# Side-chain preferences of a nanobody modelled against a DUF4189 protein

The starting design was a 117-residue nanobody that sat with all three complementarity-determining regions (CDRs) against its target, a DUF4189 domain-containing protein from Burkholderiales. Structures and outcomes alike were computed, with no measured affinities behind them. Numbering is sequential along each chain, not by an antibody scheme.

Target sequence: MKTFVLWGLLLGLLISHQLSHAQAYPCSGPGPGEVVVGQTPGGQGVASMQLCQRAATQQQQPPVRWESRWGAIATDAPHAVLGTSTGQKSQASAERAATNDCMAKGGQNCVLQISYANTCAALAVSSKSTGTASRVGLADAEKAATKACQDGGGSDCRIYYSSCTQSQPIQ

Starting design: QLQLVESGGGLVQAGGSMRLSCAASGSSFGAAVGWHRQAPGKQRELVAAIVFGVTFYDDSVKGRFTISRDNTKNTVYLQMNSLKVEDTAVYYCARSNGFSLADPDYWGQGTQVTVSS

Folding the sequences together gives this model.
């Protein structure tokens, strides 16, 4: 009885703690006083972005700046073409590079599937559907892409492409 | 305009082999291409597919059938080995404009495969 009340109070404090913290925001970091807490899902022409939070009462860290690195995946299904990019300095550059790669491989109507920053992305295929996802870790991105493919009706989903891009330190 | 033409069907003894061909003209096959079949009194079913170079097979034909494509000839093949009477059907080549062969956009005319005991 008393232990459940204490655990209930700790759980309530965790919920309140979450509400009292600064909301997660897109970041290139982590920088001084920041921690990585997640990734936006992205897809359908919307970028996938790393999320950070400010840590309360942190000591000042060394002045290291981080620059985001972007990747993207584009496809032309009628022409059987996959175009990709990684290590790009902006979302726009990553999307252009992936689209250009798709066209250079014979695509004529290349469609952006996902763009992502400082994370990993995957594309899963099956006979009945596909799925894309991005996550901080490659294994998690592949699991999420497989699930998206399965949710679309695929029974035999397999990873066709996956890659990561990482932020770079600058002085 | 994209046209799909199947060939290679006919009569074969049970345990035998046969290769079906599907030639495309007017356009390439794209990312999603496959073979469906329709046995007498049954619904048309997907038998084998290639999606972005990854192959998929119905459980009833795994290990016996092989799908392949030759982009230089704009042709897709279905190699059928260890044929059974139950494989008797009209075989259709199909292509999707997308990534799914659940509802293909283009169909060939079909080729009859008859497996005799």

In CDR1, Gly30 and Ala31 made backbone hydrogen bonds to the target's helical Pro78 and Ala77, respectively. CDR2 lay across the target's strands, with Phe52 against Thr75, Ala80 and Tyr160, and Val51, Val54 and Phe56 around Val125. CDR3 placed Phe99 against target Thr75, Ala77 and Thr130, then followed the target loop at Ser127 and Lys128.

## 1. T55Q, F56H and F99Q

Binder Thr55 made a backbone hydrogen bond to target Arg158, Phe56 covered target Val125 to Ser127, Asp156 and Arg158, and Phe99 met target Thr75, Ala77 and Thr130. The mutations were predicted to be strongly unfavorable. No reliable pose emerged, perhaps because two large nonpolar side chains became polar at once.

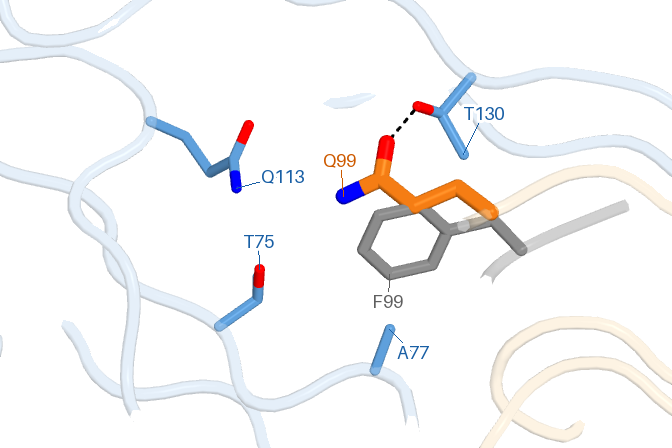
F99Q, with the old side chain gray, the new one orange, and target Thr75, Ala77, Gln113 and Thr130 blue. In every panel, a dashed line is a polar contact in that particular model; a bond that most other predictions lack is treated as absent in the text.

## 2. V51I and S100T

Binder Val51 touched target Val125, while Ser100 lay against target Lys128 and hydrogen-bonded to its backbone. According to the structural model, the pair decreased binding, so the starting design stood. Ile51 traded Val125 for target Ser127, and Thr100 added target Ser127 and Ser129. These contacts did not clearly explain the decline.

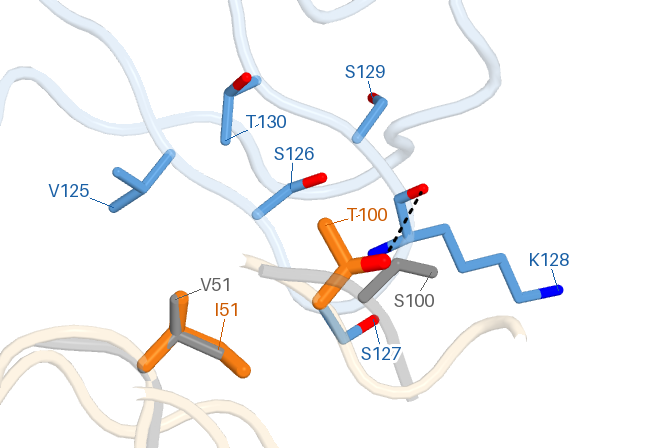
V51I and S100T beside target residues Val125 to Thr130.

## 3. V54E, F99L and S100T

Binder Val54 rested on target Val125 and Arg158, Phe99 on the Thr75, Ala77 and Thr130 patch, and Ser100 on Lys128. Following these mutations, the modelled complex showed improved binding, and the variant became the running best. Glu54 formed a salt bridge with Arg158, Leu99 kept the whole patch, and Thr100 spanned target Ser127 to Ser129. Pairing a carboxylate with arginine plausibly helped, although no mutation was isolated.

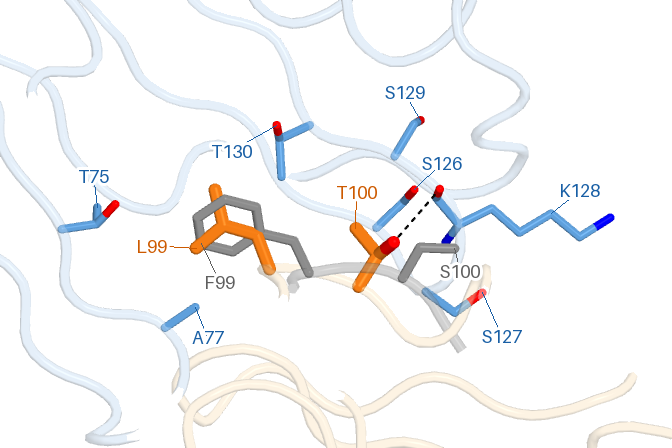
F99L and S100T with target Thr75, Ala77 and Ser126 to Thr130.

## 4. S28E and L99V

Binder Ser28 grazed target Pro78, and Leu99 covered target Thr75, Ala77 and Thr130. The prediction for this pair was strongly unfavorable. Glu28 only brushed target His79, while Val99 lost Thr75, suggesting that valine was too short to span the patch.

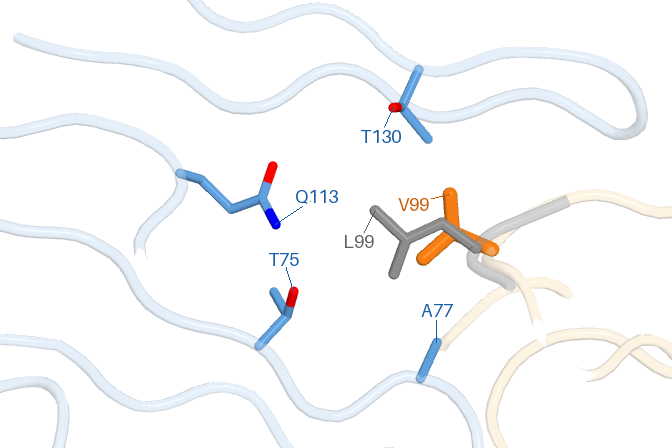
L99V beside target Thr75, Ala77, Gln113 and Thr130.

## 5. F29V and F56W

Binder Phe29 had no persistent target contact, whereas Phe56 lay across the target surface around Val125 and Arg158. In the structural model, the mutations greatly decreased binding. The nanobody could not be placed reliably. Tryptophan may have been too bulky, or Val29 may have reshaped CDR1.

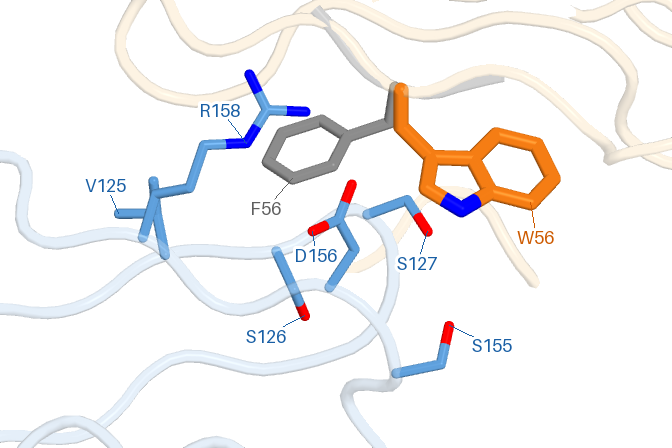
F56W laid onto the earlier pose, near target Val125 to Ser127, Asp156 and Arg158.

## 6. V51I and D103N

Binder Val51 touched target Val125, and Asp103 in CDR3 made no lasting contact. After these mutations, the complex showed improved predicted binding, and both were carried forward. Ile51 reached target Ser127 while keeping Val125, unlike in variant 2, although binder Phe56 lost Ser127. The extra carbon may have filled space better in this background, but an indirect effect of Asn103, still without a steady partner, remained possible.

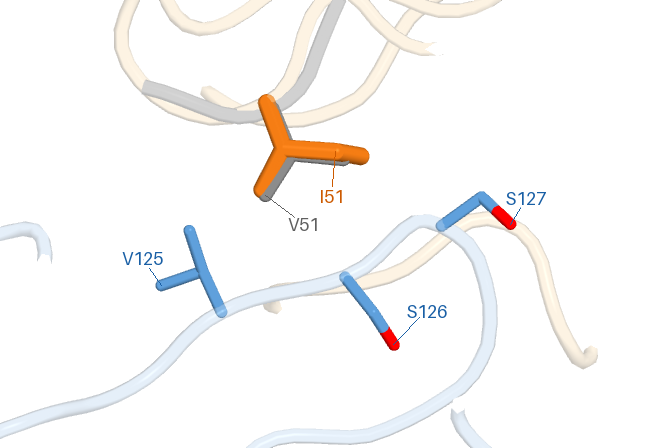
V51I beside target Val125, Ser126 and Ser127.

## 7. I51N and F56Y

Binder Ile51 and Phe56 shared target Val125, with Phe56 extending to target Asp156 and Arg158. Their replacement was computed to be highly unfavorable. No dependable pose was found, possibly because an amide and a hydroxyl were costly to bury around a valine.

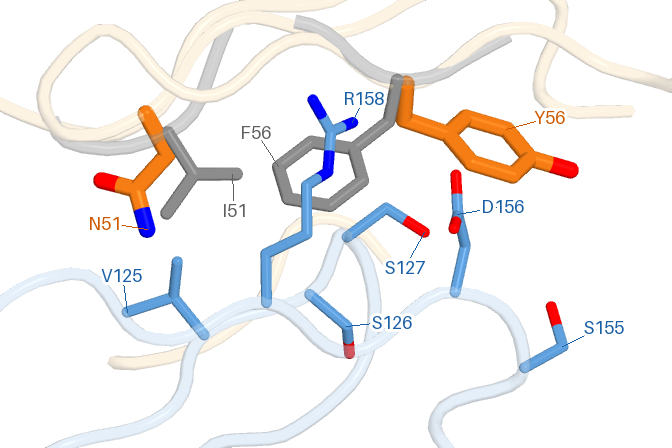
I51N and F56Y laid onto the earlier pose, near target Val125 to Ser127, Asp156 and Arg158.

## 8. S28F and L101Y

Binder Ser28 skimmed target Pro78, and Leu101 shared a backbone hydrogen bond with target Ser127. According to the model, the pair sharply decreased binding. The pose became uncertain; either new ring might have disturbed the shape of its loop.

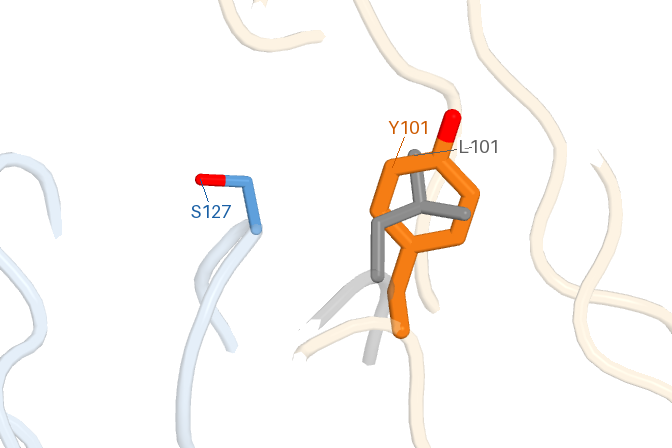
L101Y laid onto the earlier pose, beside target Ser127.

## 9. F56Q and L101N

Binder Phe56 contacted target Val125, Ser126, Asp156 and Arg158, while Leu101 bonded to the backbone of target Ser127. Following the mutations, predicted binding was severely impaired. No convincing arrangement remained, consistent with a need for nonpolar bulk at one or both positions.

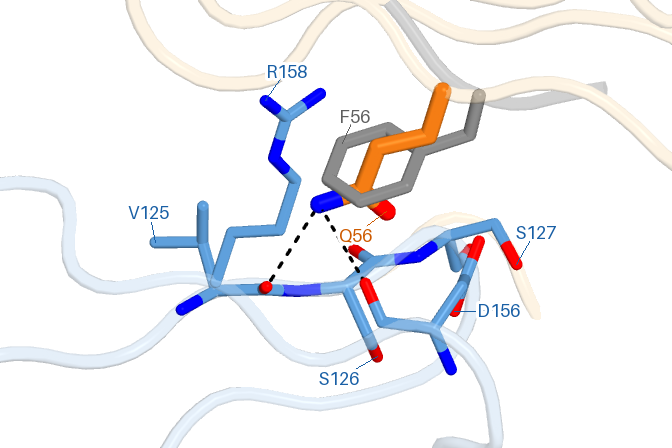
F56Q with target Val125 to Ser127, Asp156 and Arg158.

## 10. F29L and G98S

Binder Phe29 now lightly touched target Pro78, as Gly98 did target Ala77. The pair was predicted to be favorable and entered the running best. Leu29 made no steady contact and Ser98 stayed marginal. Elsewhere, binder Phe56 regained target Ser127 and binder Arg95 reached Pro78, while Thr100 lost Ser127 and its hydrogen bond to target Lys128. The benefit may therefore have come indirectly, through resettling of the loops.

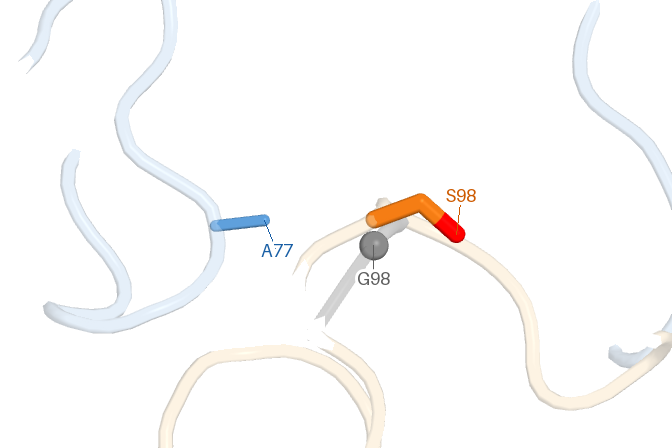
G98S beside target Ala77.

## 11. I51V and L99F

Binder Ile51 touched target Val125 and Ser127, and Leu99 covered target Thr75, Ala77 and Thr130. According to the structural model, restoring both original residues greatly decreased binding. Val51 lost Ser127, Phe99 added target Gln113, and binder Phe52 lost Thr75. The ring may have displaced Phe52, or the shorter valine may have loosened CDR2 packing.

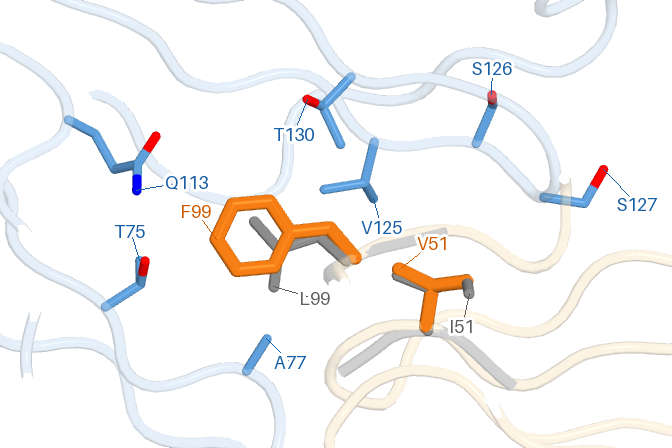
I51V and L99F with target Thr75, Ala77, Gln113, Val125 to Ser127 and Thr130.

## 12. N97T, L99F and T100G

In CDR3, Asn97 leaned on target Pro78, Leu99 on the Thr75 patch, and Thr100 on target Lys128 and Ser129. With these mutations, the modelled complex showed severely impaired binding. Its geometry was unresolved. Glycine removed a contacting side chain and may have loosened a loop already altered at two other positions.

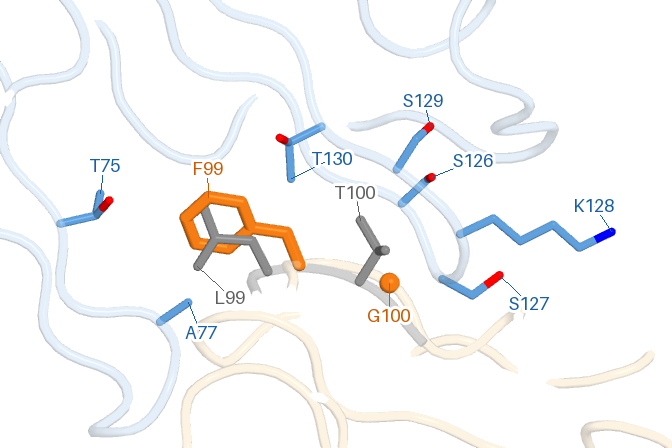
L99F and T100G with target Thr75, Ala77 and Ser126 to Thr130.

## 13. N97Y and L101D

Binder Asn97 touched target Pro78, and Leu101 held the backbone of target Ser127. The predicted effect of the pair was strongly unfavorable. No trustworthy pose resulted, so there was no evidence that Asp101 could exploit nearby target Lys128. Its charge or the bulk of Tyr97 may have unsettled CDR3.

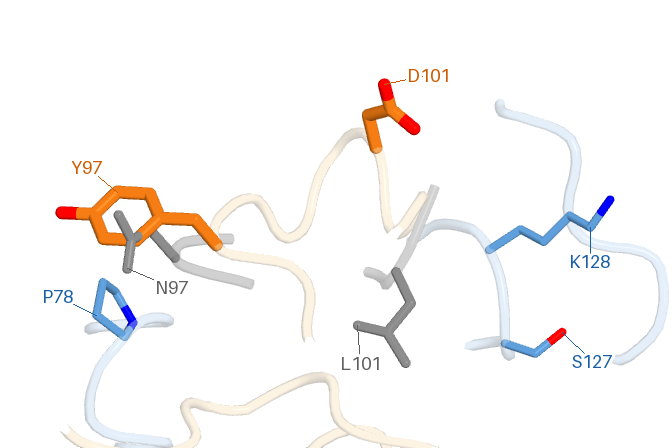
N97Y and L101D with target Pro78, Ser127 and Lys128.

## 14. F56Q and L99H

Binder Phe56 and Leu99 covered the target patches around Val125 and Thr75, respectively. The model indicated that mutating them greatly decreased binding. As in variant 1, polar residues at both positions left no credible pose, probably through loss of hydrophobic packing.

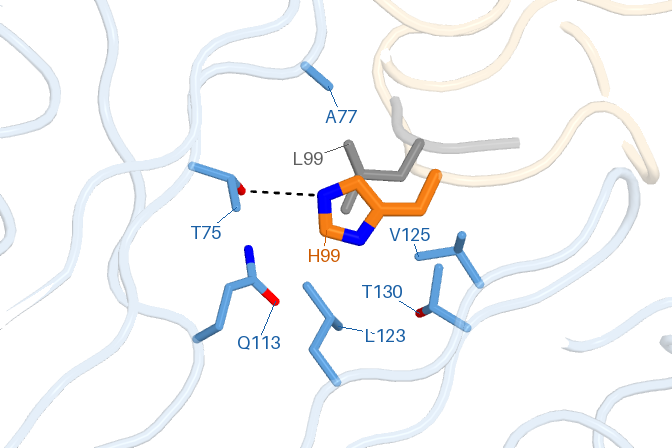
L99H with target Thr75, Ala77, Gln113, Leu123, Val125 and Thr130.

## 15. I51V, N97T and L99F

Binder Ile51 met target Val125 and Ser127, Asn97 met target Pro78, and Leu99 occupied the Thr75 patch. Following the mutations, computed binding was greatly impaired. Thr97 and Phe99 kept their predecessors' partners, but Val51 only grazed the target and binder Arg95 lost Pro78. Looser packing at position 51 may have contributed, as in variant 11.

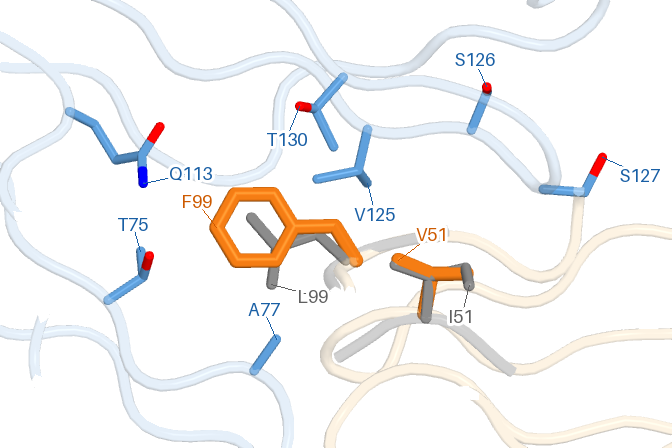
I51V and L99F beside target Thr75, Ala77, Gln113, Val125 to Ser127 and Thr130.

## 16. A31V and L101R

Binder Ala31 nestled against target Ala77 and Ala80, and Leu101 hydrogen-bonded to target Ser127. The pair was predicted to be highly unfavorable. Val31 kept the backbone bond to Ala77 but lost Ala80, and Arg101 had no stable contact. Binder Leu99 and Thr100 also lost packing against target Thr130 and Lys128, respectively. CDR3 may have lifted away, perhaps because Lys128 repelled the arginine.

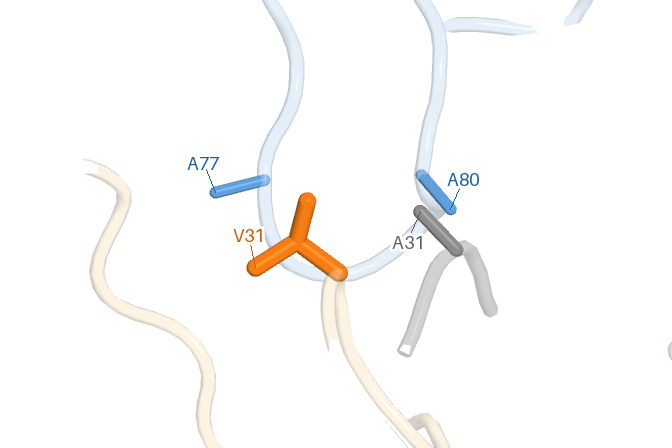
A31V beside target Ala77 and Ala80.

## 17. A31L, F52W and F56S

Binder Ala31 and Phe52 shared target Ala80, with Phe52 also reaching target Thr75, Val81 and Tyr160, while Phe56 covered the Val125 patch. According to the structural model, the mutations sharply decreased binding. No pose could be assigned with confidence. Two larger residues may have crowded Ala80 while serine left the Val125 patch uncovered.

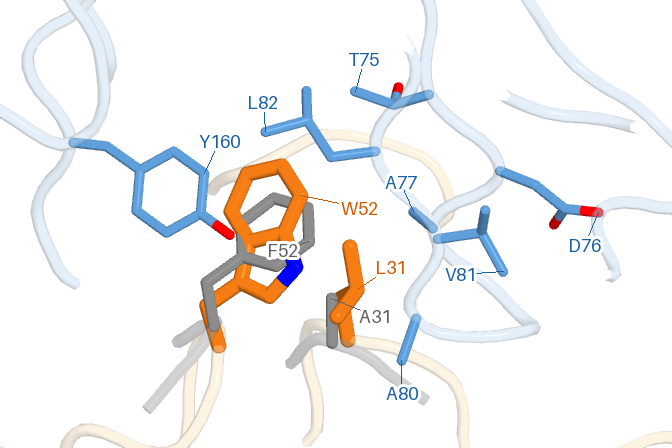
A31L and F52W with target Thr75 to Ala77, Ala80 to Leu82 and Tyr160.

## The best design and what the predictions favored

Variant 10 was the best overall, with predicted binding far better than that of the starting design. It carried F29L, V51I, V54E, G98S, F99L, S100T and D103N.

Final design: QLQLVESGGGLVQAGGSMRLSCAASGSSLGAAVGWHRQAPGKQRELVAAIIFGETFYDDSVKGRFTISRDNTKNTVYLQMNSLKVEDTAVYYCARSNSLTLANPDYWGQGTQVTVSS

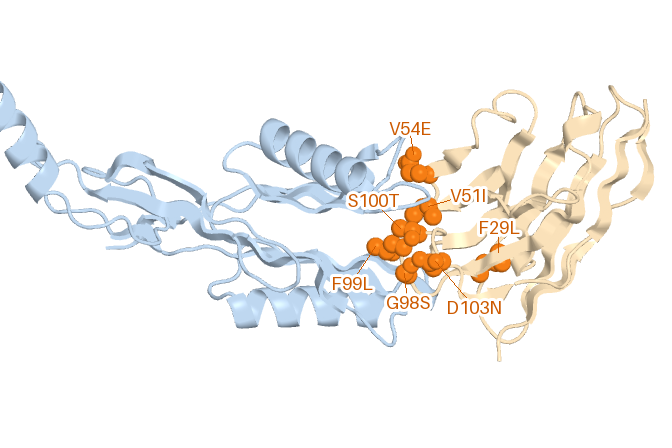
The final complex, with the target pale blue, the binder pale orange and side chains that differ from the start as orange spheres.

The confidently modelled final interface rested on two neighboring target patches. Around Val125, the predictions favored binder Ile51 and Phe56, flanked by an acidic Glu54 and a backbone hydrogen bond from Thr55, both engaging target Arg158. Around target Thr75, Ala77 and Ala80, they favored a small Ala31, an aromatic Phe52 and a medium-sized aliphatic Leu99. Binder Thr100, Leu101 and Ala102 followed the target's Ser127 to Ser129 loop, while binder Ser28, Arg95 and Asn97 engaged target Pro78.

The predictions argued against polar or larger replacements for binder Phe56, polar residues at 51 or 99, valine or phenylalanine in place of Leu99, added bulk at 31, and aromatic, polar or charged residues at 101. Because every variant combined mutations, these preferences were inferred from combinations, and none was established for a single position alone.